Q: The target is a retrotransposon gag domain-containing protein from Bdelloidea.

Target sequence: MQEMEMNSMEIRQLHLSRKEVMKKISELSGESNETDIDEWLFGLNNLFSLMKLKDETKILEIMSKLTGPALRWYQENLRSFINWNDAEKALRDRFKEFRSD

Starting minibinder: MKKRLKSFLFNVKAALEMIELMQKGVELMGASDEAKELVKKIVEMAEEVIKKVEEKLKTDDEDELREAIKEGKKEMKKINKIADELYEVLQ

Backbone model:
Amino acid sequence: MQEMEMNSMEIRQLHLSRKEVMKKISELSGESNETDIDEWLFGLNNLFSLMKLKDETKILEIMSKLTGPALRWYQENLRSFINWNDAEKALRDRFKEFRSD
Amino acid sequence: MKKRLKSFLFNVKAALEMIELMQKGVELMGASDEAKELVKKIVEMAEEVIKKVEEKLKTDDEDELREAIKEGKKEMKKINKIADELYEVLQ
Repeated sequence: MQEMEMNSMEIRQLHLSRKEVMKKISELSGESNETDIDEWLFGLNNLFSLMKLKDETKILEIMSKLTGPALRWYQENLRSFINWNDAEKALRDRFKEFRSD
Repeated sequence: MKKRLKSFLFNVKAALEMIELMQKGVELMGASDEAKELVKKIVEMAEEVIKKVEEKLKTDDEDELREAIKEGKKEMKKINKIADELYEVLQ
């Protein structure tokens, strides 16, 4: 009985610790050209892979790393993303260093 | 290139923190020796990537900096493959 309770607490603590690691990835606003979208996605993809996240979860989790214009743009396009590859391609295309508004 | 390499280094350090959490989980579950060896291997691989990148940050040679990113990303792909193997062992 206590083994089940300790395992549940340990699992919850592990999930909280994983969220703390996710906070280390910088936020993307779309108001600056200083974020390298390829390096940003690389960092996120490493963490997503290590956590074995499903595509649906990746599509939603990345919104926690988006702010301002980037978040609004992502939300406007959210329904068009069938899988993570779609979202990833859209992010790369939208936020390339030479793209201007 | 130094800005990109510093960003890559930061991302690898974040990955190492996640891997260390995986190691903690493997230990708490009382997982097999095979699982413990796999997670130990990827901890060591990530630490080596960090060490190599930190050494390369001491140079201003653009070609060496670009190569450091390329090699580091190649190693991170290997780490992710071993992490997949770890998850299969844990099932």

A: All structures and binding effects described here come from computer prediction, not from laboratory measurement.

Q: Does F10→Y make this a better or a worse binder in the predictions?

A: Neither; it stays comparable. The binder's F10, in helix 1, rests against target K24. Tyrosine keeps that contact and adds a hydrogen bond to the backbone of K24, but binder R4 also comes close to the like-charged target R99, which may offset any gain. The starting design remains the reference, the best design so far, on which each mutant is built.

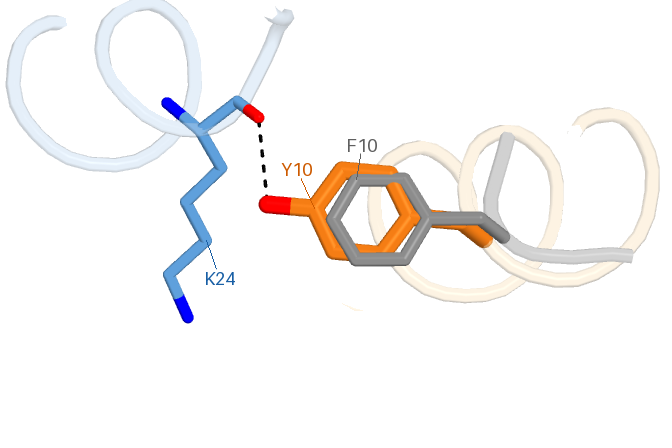
F10→Y beside target K24, with the old side chain in gray, the new one in orange and the target in blue. Dashes in these pictures mark polar contacts in a single prediction; the text counts only contacts that most of the models share.

Q: Consider N80→Q. Does it raise, lower or preserve predicted binding?

A: It preserves it. In binder helix 3, N80 hydrogen-bonds to target N46. The longer glutamine bonds to target S49 instead and leans on L50, while binder S7 and N11 pick up contacts with target E39 and F42. Exchanging one polar partner for another appears to be an even trade, and N80 stays.

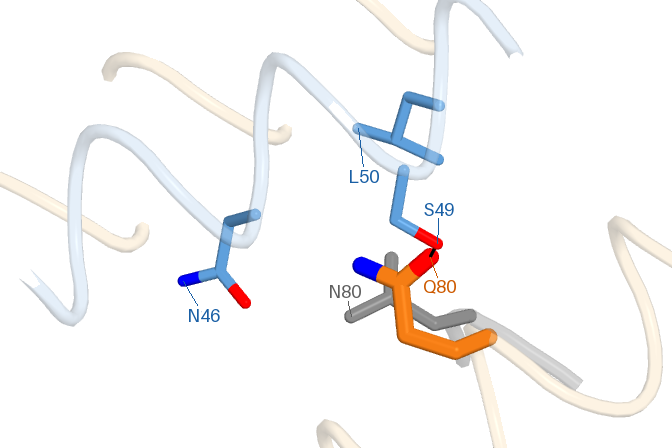
N80→Q with target N46, S49 and L50.

Q: In the model, does M18→L + L21→M + L28→F tighten or loosen the complex?

A: It loosens the modelled complex. Binder M18, in helix 1, nestles among target R18, V21, L47, L50 and M51, whereas leucine reaches only L50 and M51. Methionine at binder position 21 keeps target S17 but trades L14 and R18 for V21. F28 touches target E10 as L28 does, and binder M29 joins it there. Losing the long, flexible M18 from a largely hydrophobic patch is a plausible cause, though the substitutions cannot be separated. None is kept.

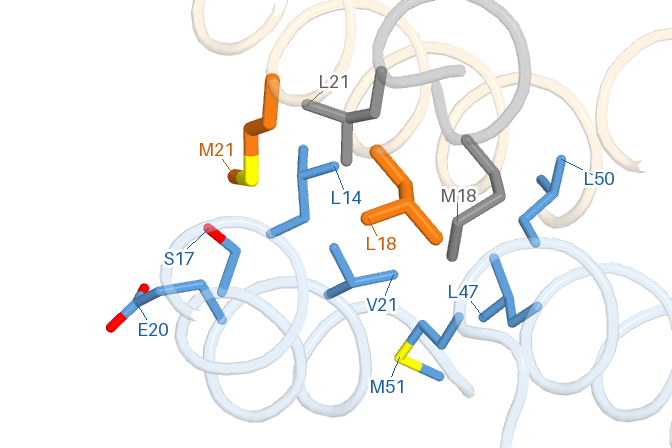
M18→L and L21→M amid target L14, S17, V21, L47, L50 and M51.

Q: With E17→K, would the binder be expected to hold the target more firmly?

A: No, less firmly. The binder's E17, in helix 1, lies along target K24 and forms a salt bridge with it. Lysine loses both interactions and only grazes target V21. The charge reversal probably turns attraction into repulsion, so the reference keeps E17.

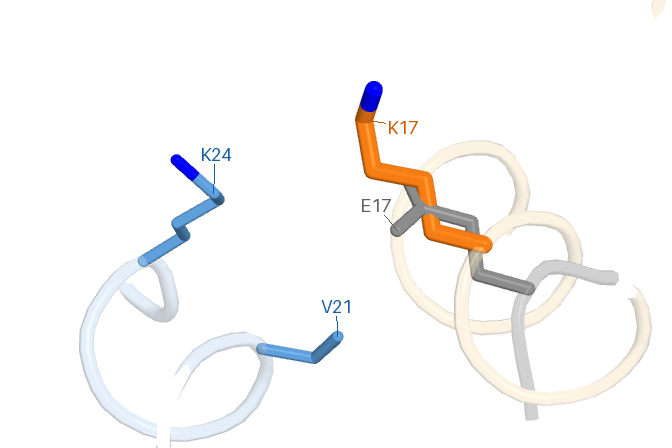
E17→K near target V21 and K24.

Q: Does G25→E reduce predicted binding?

A: No, it increases it. Binder G25 has no lasting contact with the target. Glutamate brushes target L14 and R18, and binder E17 gains a contact with target V21. Such light touches explain little alone, but a negative charge may suit the nearby arginine, and glutamate generally supports a helix better than glycine. This mutant becomes the reference.

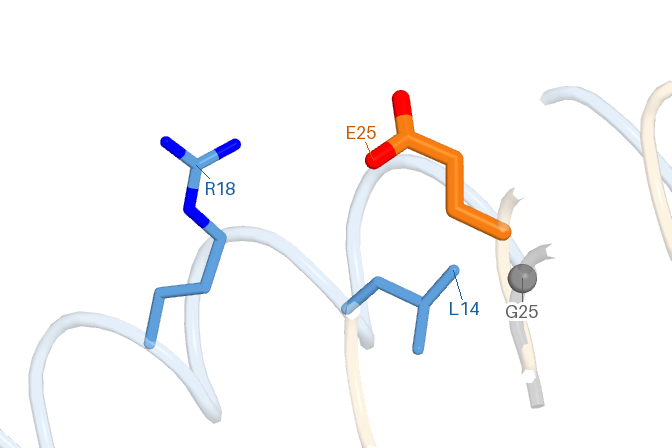
G25→E with target L14 and R18.

Q: Characterise the predicted effect of R4→I + K24→Q + Y87→L.

A: Unfavourable: modelled binding suffers. Binder R4, early in helix 1, forms salt bridges with target D36 and E39, while isoleucine merely touches E39. Binder position 24 contacts target L14 as either lysine or glutamine. In helix 3, replacing Y87 with leucine keeps the contact with target K52 but loses both the packing against L50 and the hydrogen bond to its backbone. The lost polar interactions probably matter, though no single substitution can be blamed. The reference stands.

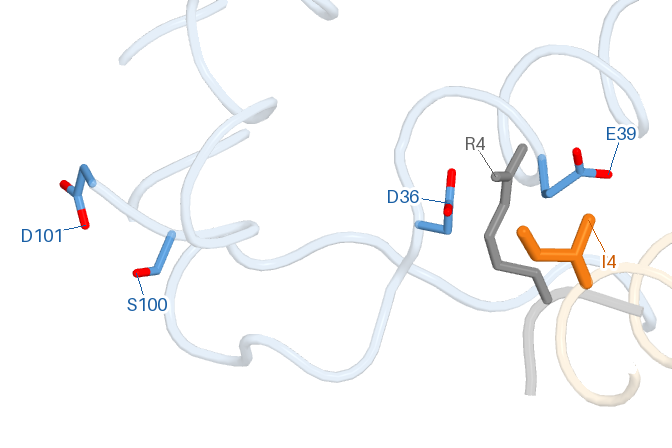
R4→I with target D36, E39, S100 and D101.

Q: Is the binder predicted to be better or worse with L21→I?

A: Neither; it is comparable. Binder L21 sits against target S17 and R18. Isoleucine keeps these and adds target L14, while binder E17 loses its contact with target V21. A hydrophobic side chain of the same size seems to serve equally well, and leucine stays.

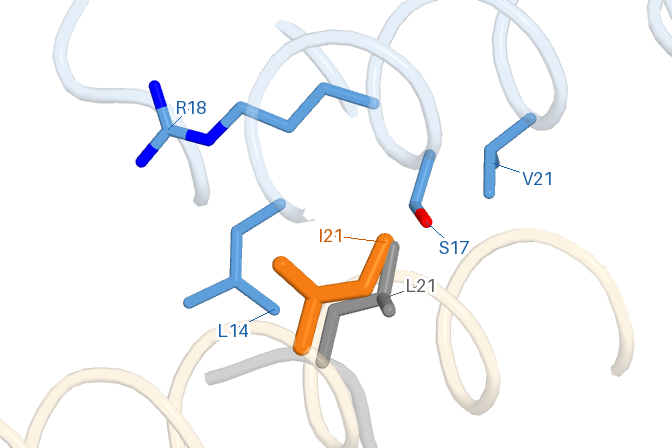
L21→I facing target L14, S17, R18 and V21.

Q: Take F8→H. Does computed binding rise, fall or hold?

A: It rises. Binder F8, in helix 1, lies against target F42. Histidine retains that contact and also touches and hydrogen-bonds to target E39. Binder N11 and V12 now meet target F42, and binder M76 meets target N46. A smaller, polar ring seems to suit a spot bordered by both an aromatic and an acidic residue, and may let its neighbours settle closer. H8 joins E25 in the reference.

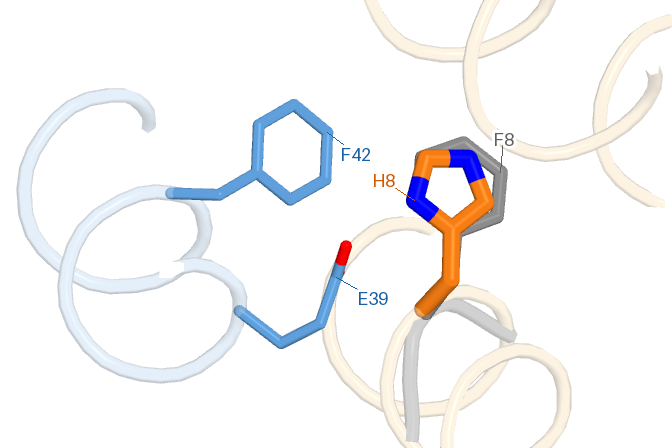
F8→H next to target E39 and F42.

Q: Does R4→K + A14→P + N80→K make the modelled complex tighter or looser?

A: Tighter. In the current reference, binder R4 pairs with target D36 alone; lysine forms salt bridges with both D36 and E39. Binder A14 only skims target V21, I25 and L47, whereas proline fits against target K24, I25 and L47. Binder K80 keeps the hydrogen bond to target N46 and the contact with S49, and also lies along N46. Meanwhile, binder F10 leaves target K24, and binder N11 gives up target F42 and a hydrogen bond to the E39 backbone, resting against E39 instead.

Better charge pairing and fuller packing could both contribute, but the credit cannot be divided. Proline usually strains a helix, so its presence in helix 1 is no general recipe. All three substitutions enter the reference.

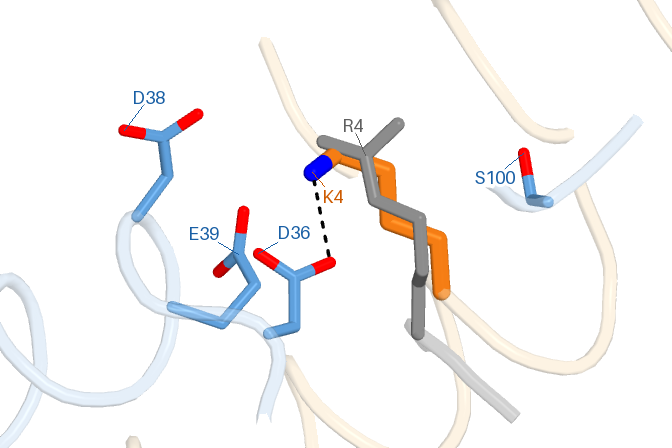
R4→K with target D36, D38, E39 and S100.

Q: Would S7→A give a firmer predicted grip on the target?

A: No, it is about as firm as before. Serine and alanine at this helix 1 position both touch target E39, suggesting that the hydroxyl adds little. S7 stays.

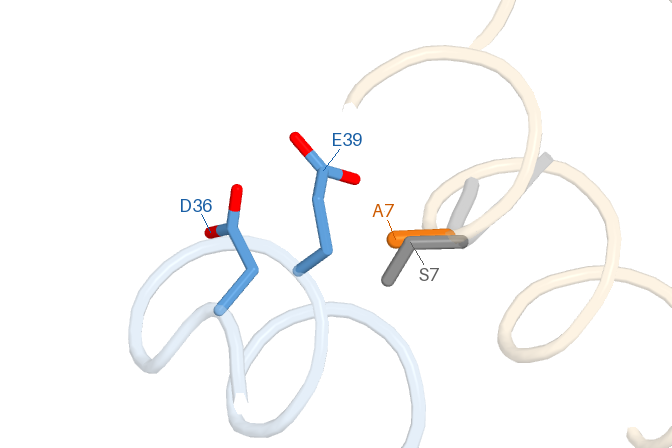
S7→A near target D36 and E39.

Q: On this newer reference, does L21→I reduce modelled binding?

A: No, binding holds in the model. Binder L21 contacts target S17 and R18, and isoleucine this time keeps only S17. The small shifts in contact between these isomers seem to matter little, and the reference is unchanged.

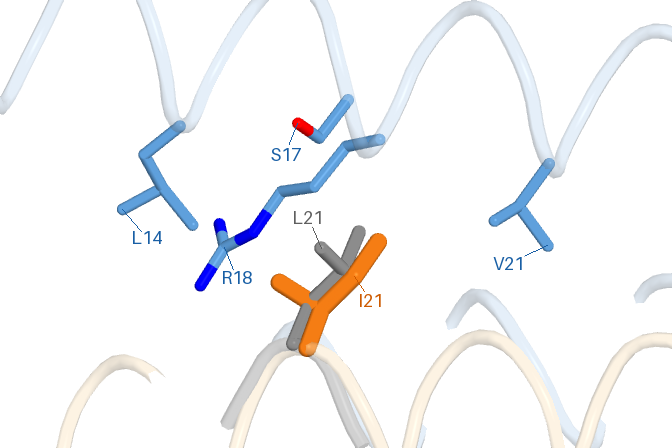
L21→I alongside target L14, S17, R18 and V21.

Q: How would you characterise the computed effect of K2→R?

A: Neutral: predicted binding is unaltered. At the start of binder helix 1, neither side chain makes lasting contact with the target, and the charge is the same. K2 stays.

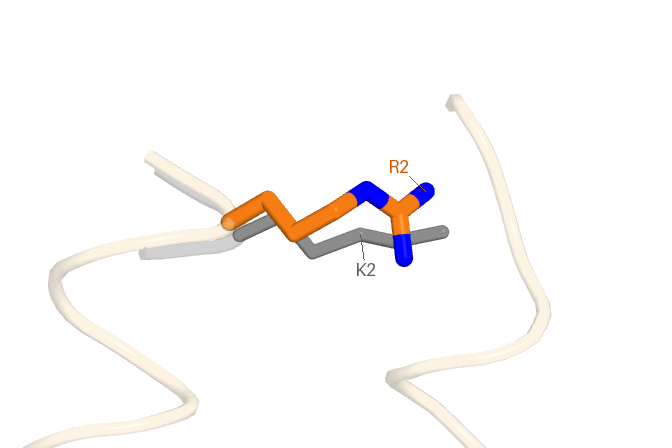
K2→R, with no target residue close enough to draw.

Q: Does K6→E yield a better or a worse predicted binder?

A: Neither; it remains comparable. This reverses a charge in helix 1, as E17→K does, but binder position 6 has no steady partner on the target before or after. That probably explains the tolerance. The substitution is not kept.

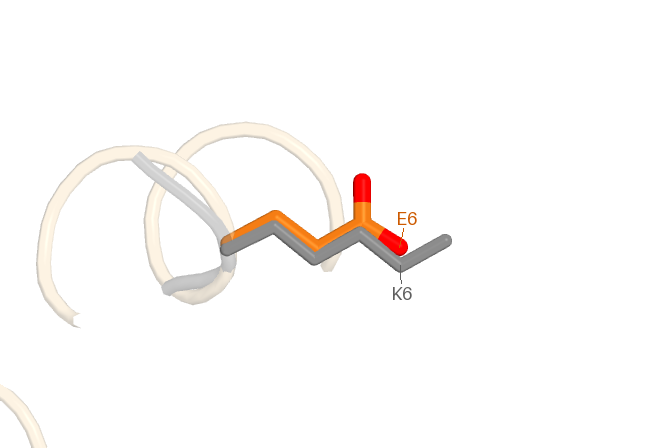
K6→E, with no target residue near enough to show.

Q: Consider S7→A + L21→I + E62→P. Is expected binding raised, lowered or preserved?

A: Preserved. Binder A7 still touches target E39, and binder I21 still meets target S17 and R18. Position 62, in binder helix 3, stays clear of the target as glutamate or proline. The substitutions at 7 and 21 are each neutral alone, and the combination reveals no hidden benefit. The reference stands.

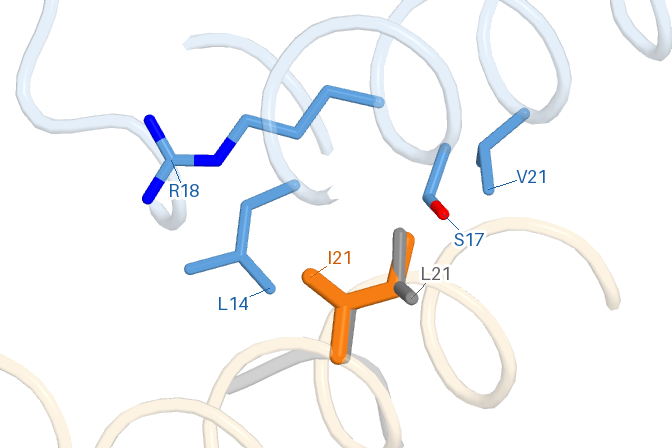
L21→I, from the combined mutant, with target L14, S17, R18 and V21.

Q: Does E71→D tighten or loosen the complex in the model?

A: Neither; the modelled complex is about as tight. This shortens an acidic side chain in binder helix 3, and neither version engages the target. E71 stays.

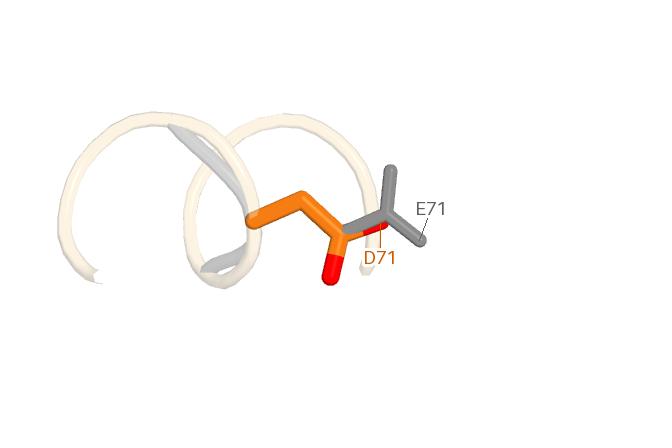
E71→D, with no target residue within drawing range.

Q: With L21→F, is the binder predicted to hold on more firmly?

A: No, less firmly. Phenylalanine keeps the contacts that binder L21 makes with target S17 and R18, and even adds target V21, so the contacts alone do not explain the decline. Since isoleucine is tolerated, the larger, rigid ring may simply fit poorly against this target helix. Leucine stays.

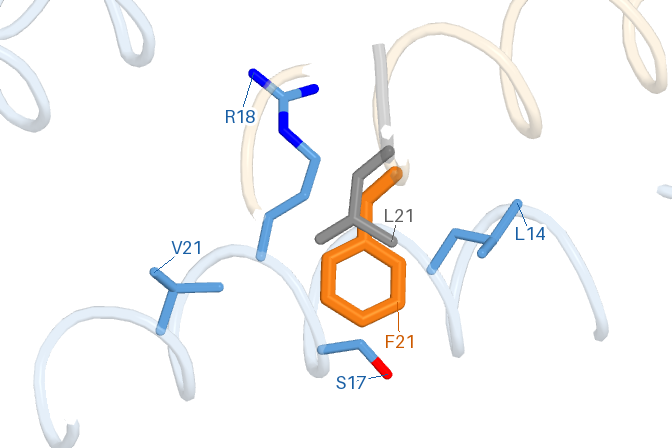
L21→F against target L14, S17, R18 and V21.

Q: Does E37→G reduce computed binding?

A: No, it holds. Position 37 lies in binder helix 2, and neither residue has lasting contact with the target. Glycine can weaken a helix, but no cost to predicted binding shows here. E37 stays.

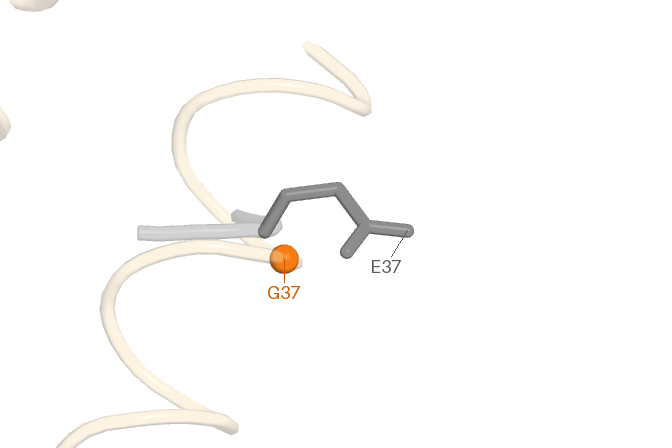
E37→G, with no target residue close enough to appear.

Q: Which design is best overall?

A: The one carrying R4→K + F8→H + A14→P + G25→E + N80→K. It is predicted to bind far better than the starting design, and its interface is modelled with confidence.

Final sequence: MKKKLKSHLFNVKPALEMIELMQKEVELMGASDEAKELVKKIVEMAEEVIKKVEEKLKTDDEDELREAIKEGKKEMKKIKKIADELYEVLQ

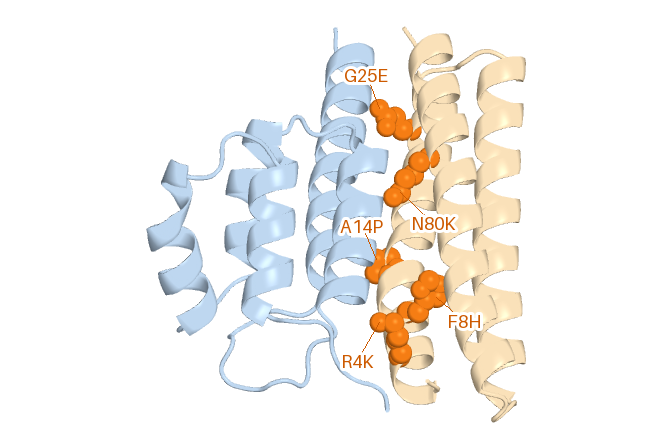
The whole final complex, with the target in pale blue, the binder in pale orange and the side chains that differ from the start as orange spheres.

Q: What does this target want from a binder?

A: The predictions favour hydrophobic packing flanked by complementary charges, supplied by binder helices 1 and 3. Binder P14, M18, I19 and M22 together cover target V21, I25, L47, L50 and M51, with methionine at 18 reaching widely. Binder position 21 suits leucine or isoleucine. Target F42 is surrounded by binder H8, V12, K73 and M76, and position 8 does better with a ring that can also hydrogen-bond to target E39.

Positive side chains at binder positions 4 and 73 meet the acidic patch of target D36 and E39. Negative ones at binder positions 17, 25 and 84 form salt bridges in the final model with target K24, R18 and K52, respectively. Binder K80 hydrogen-bonds to target N46, and binder Y87 to the backbone of target L50.

The predictions argue against lysine at binder position 17 and phenylalanine at 21. Less certainly, because the evidence comes from combined mutants, they discourage shortening M18 or stripping the polar groups from positions 4 and 87. The substitutions away from the interface, at binder positions 2, 6, 37, 62 and 71, offer no predicted gain.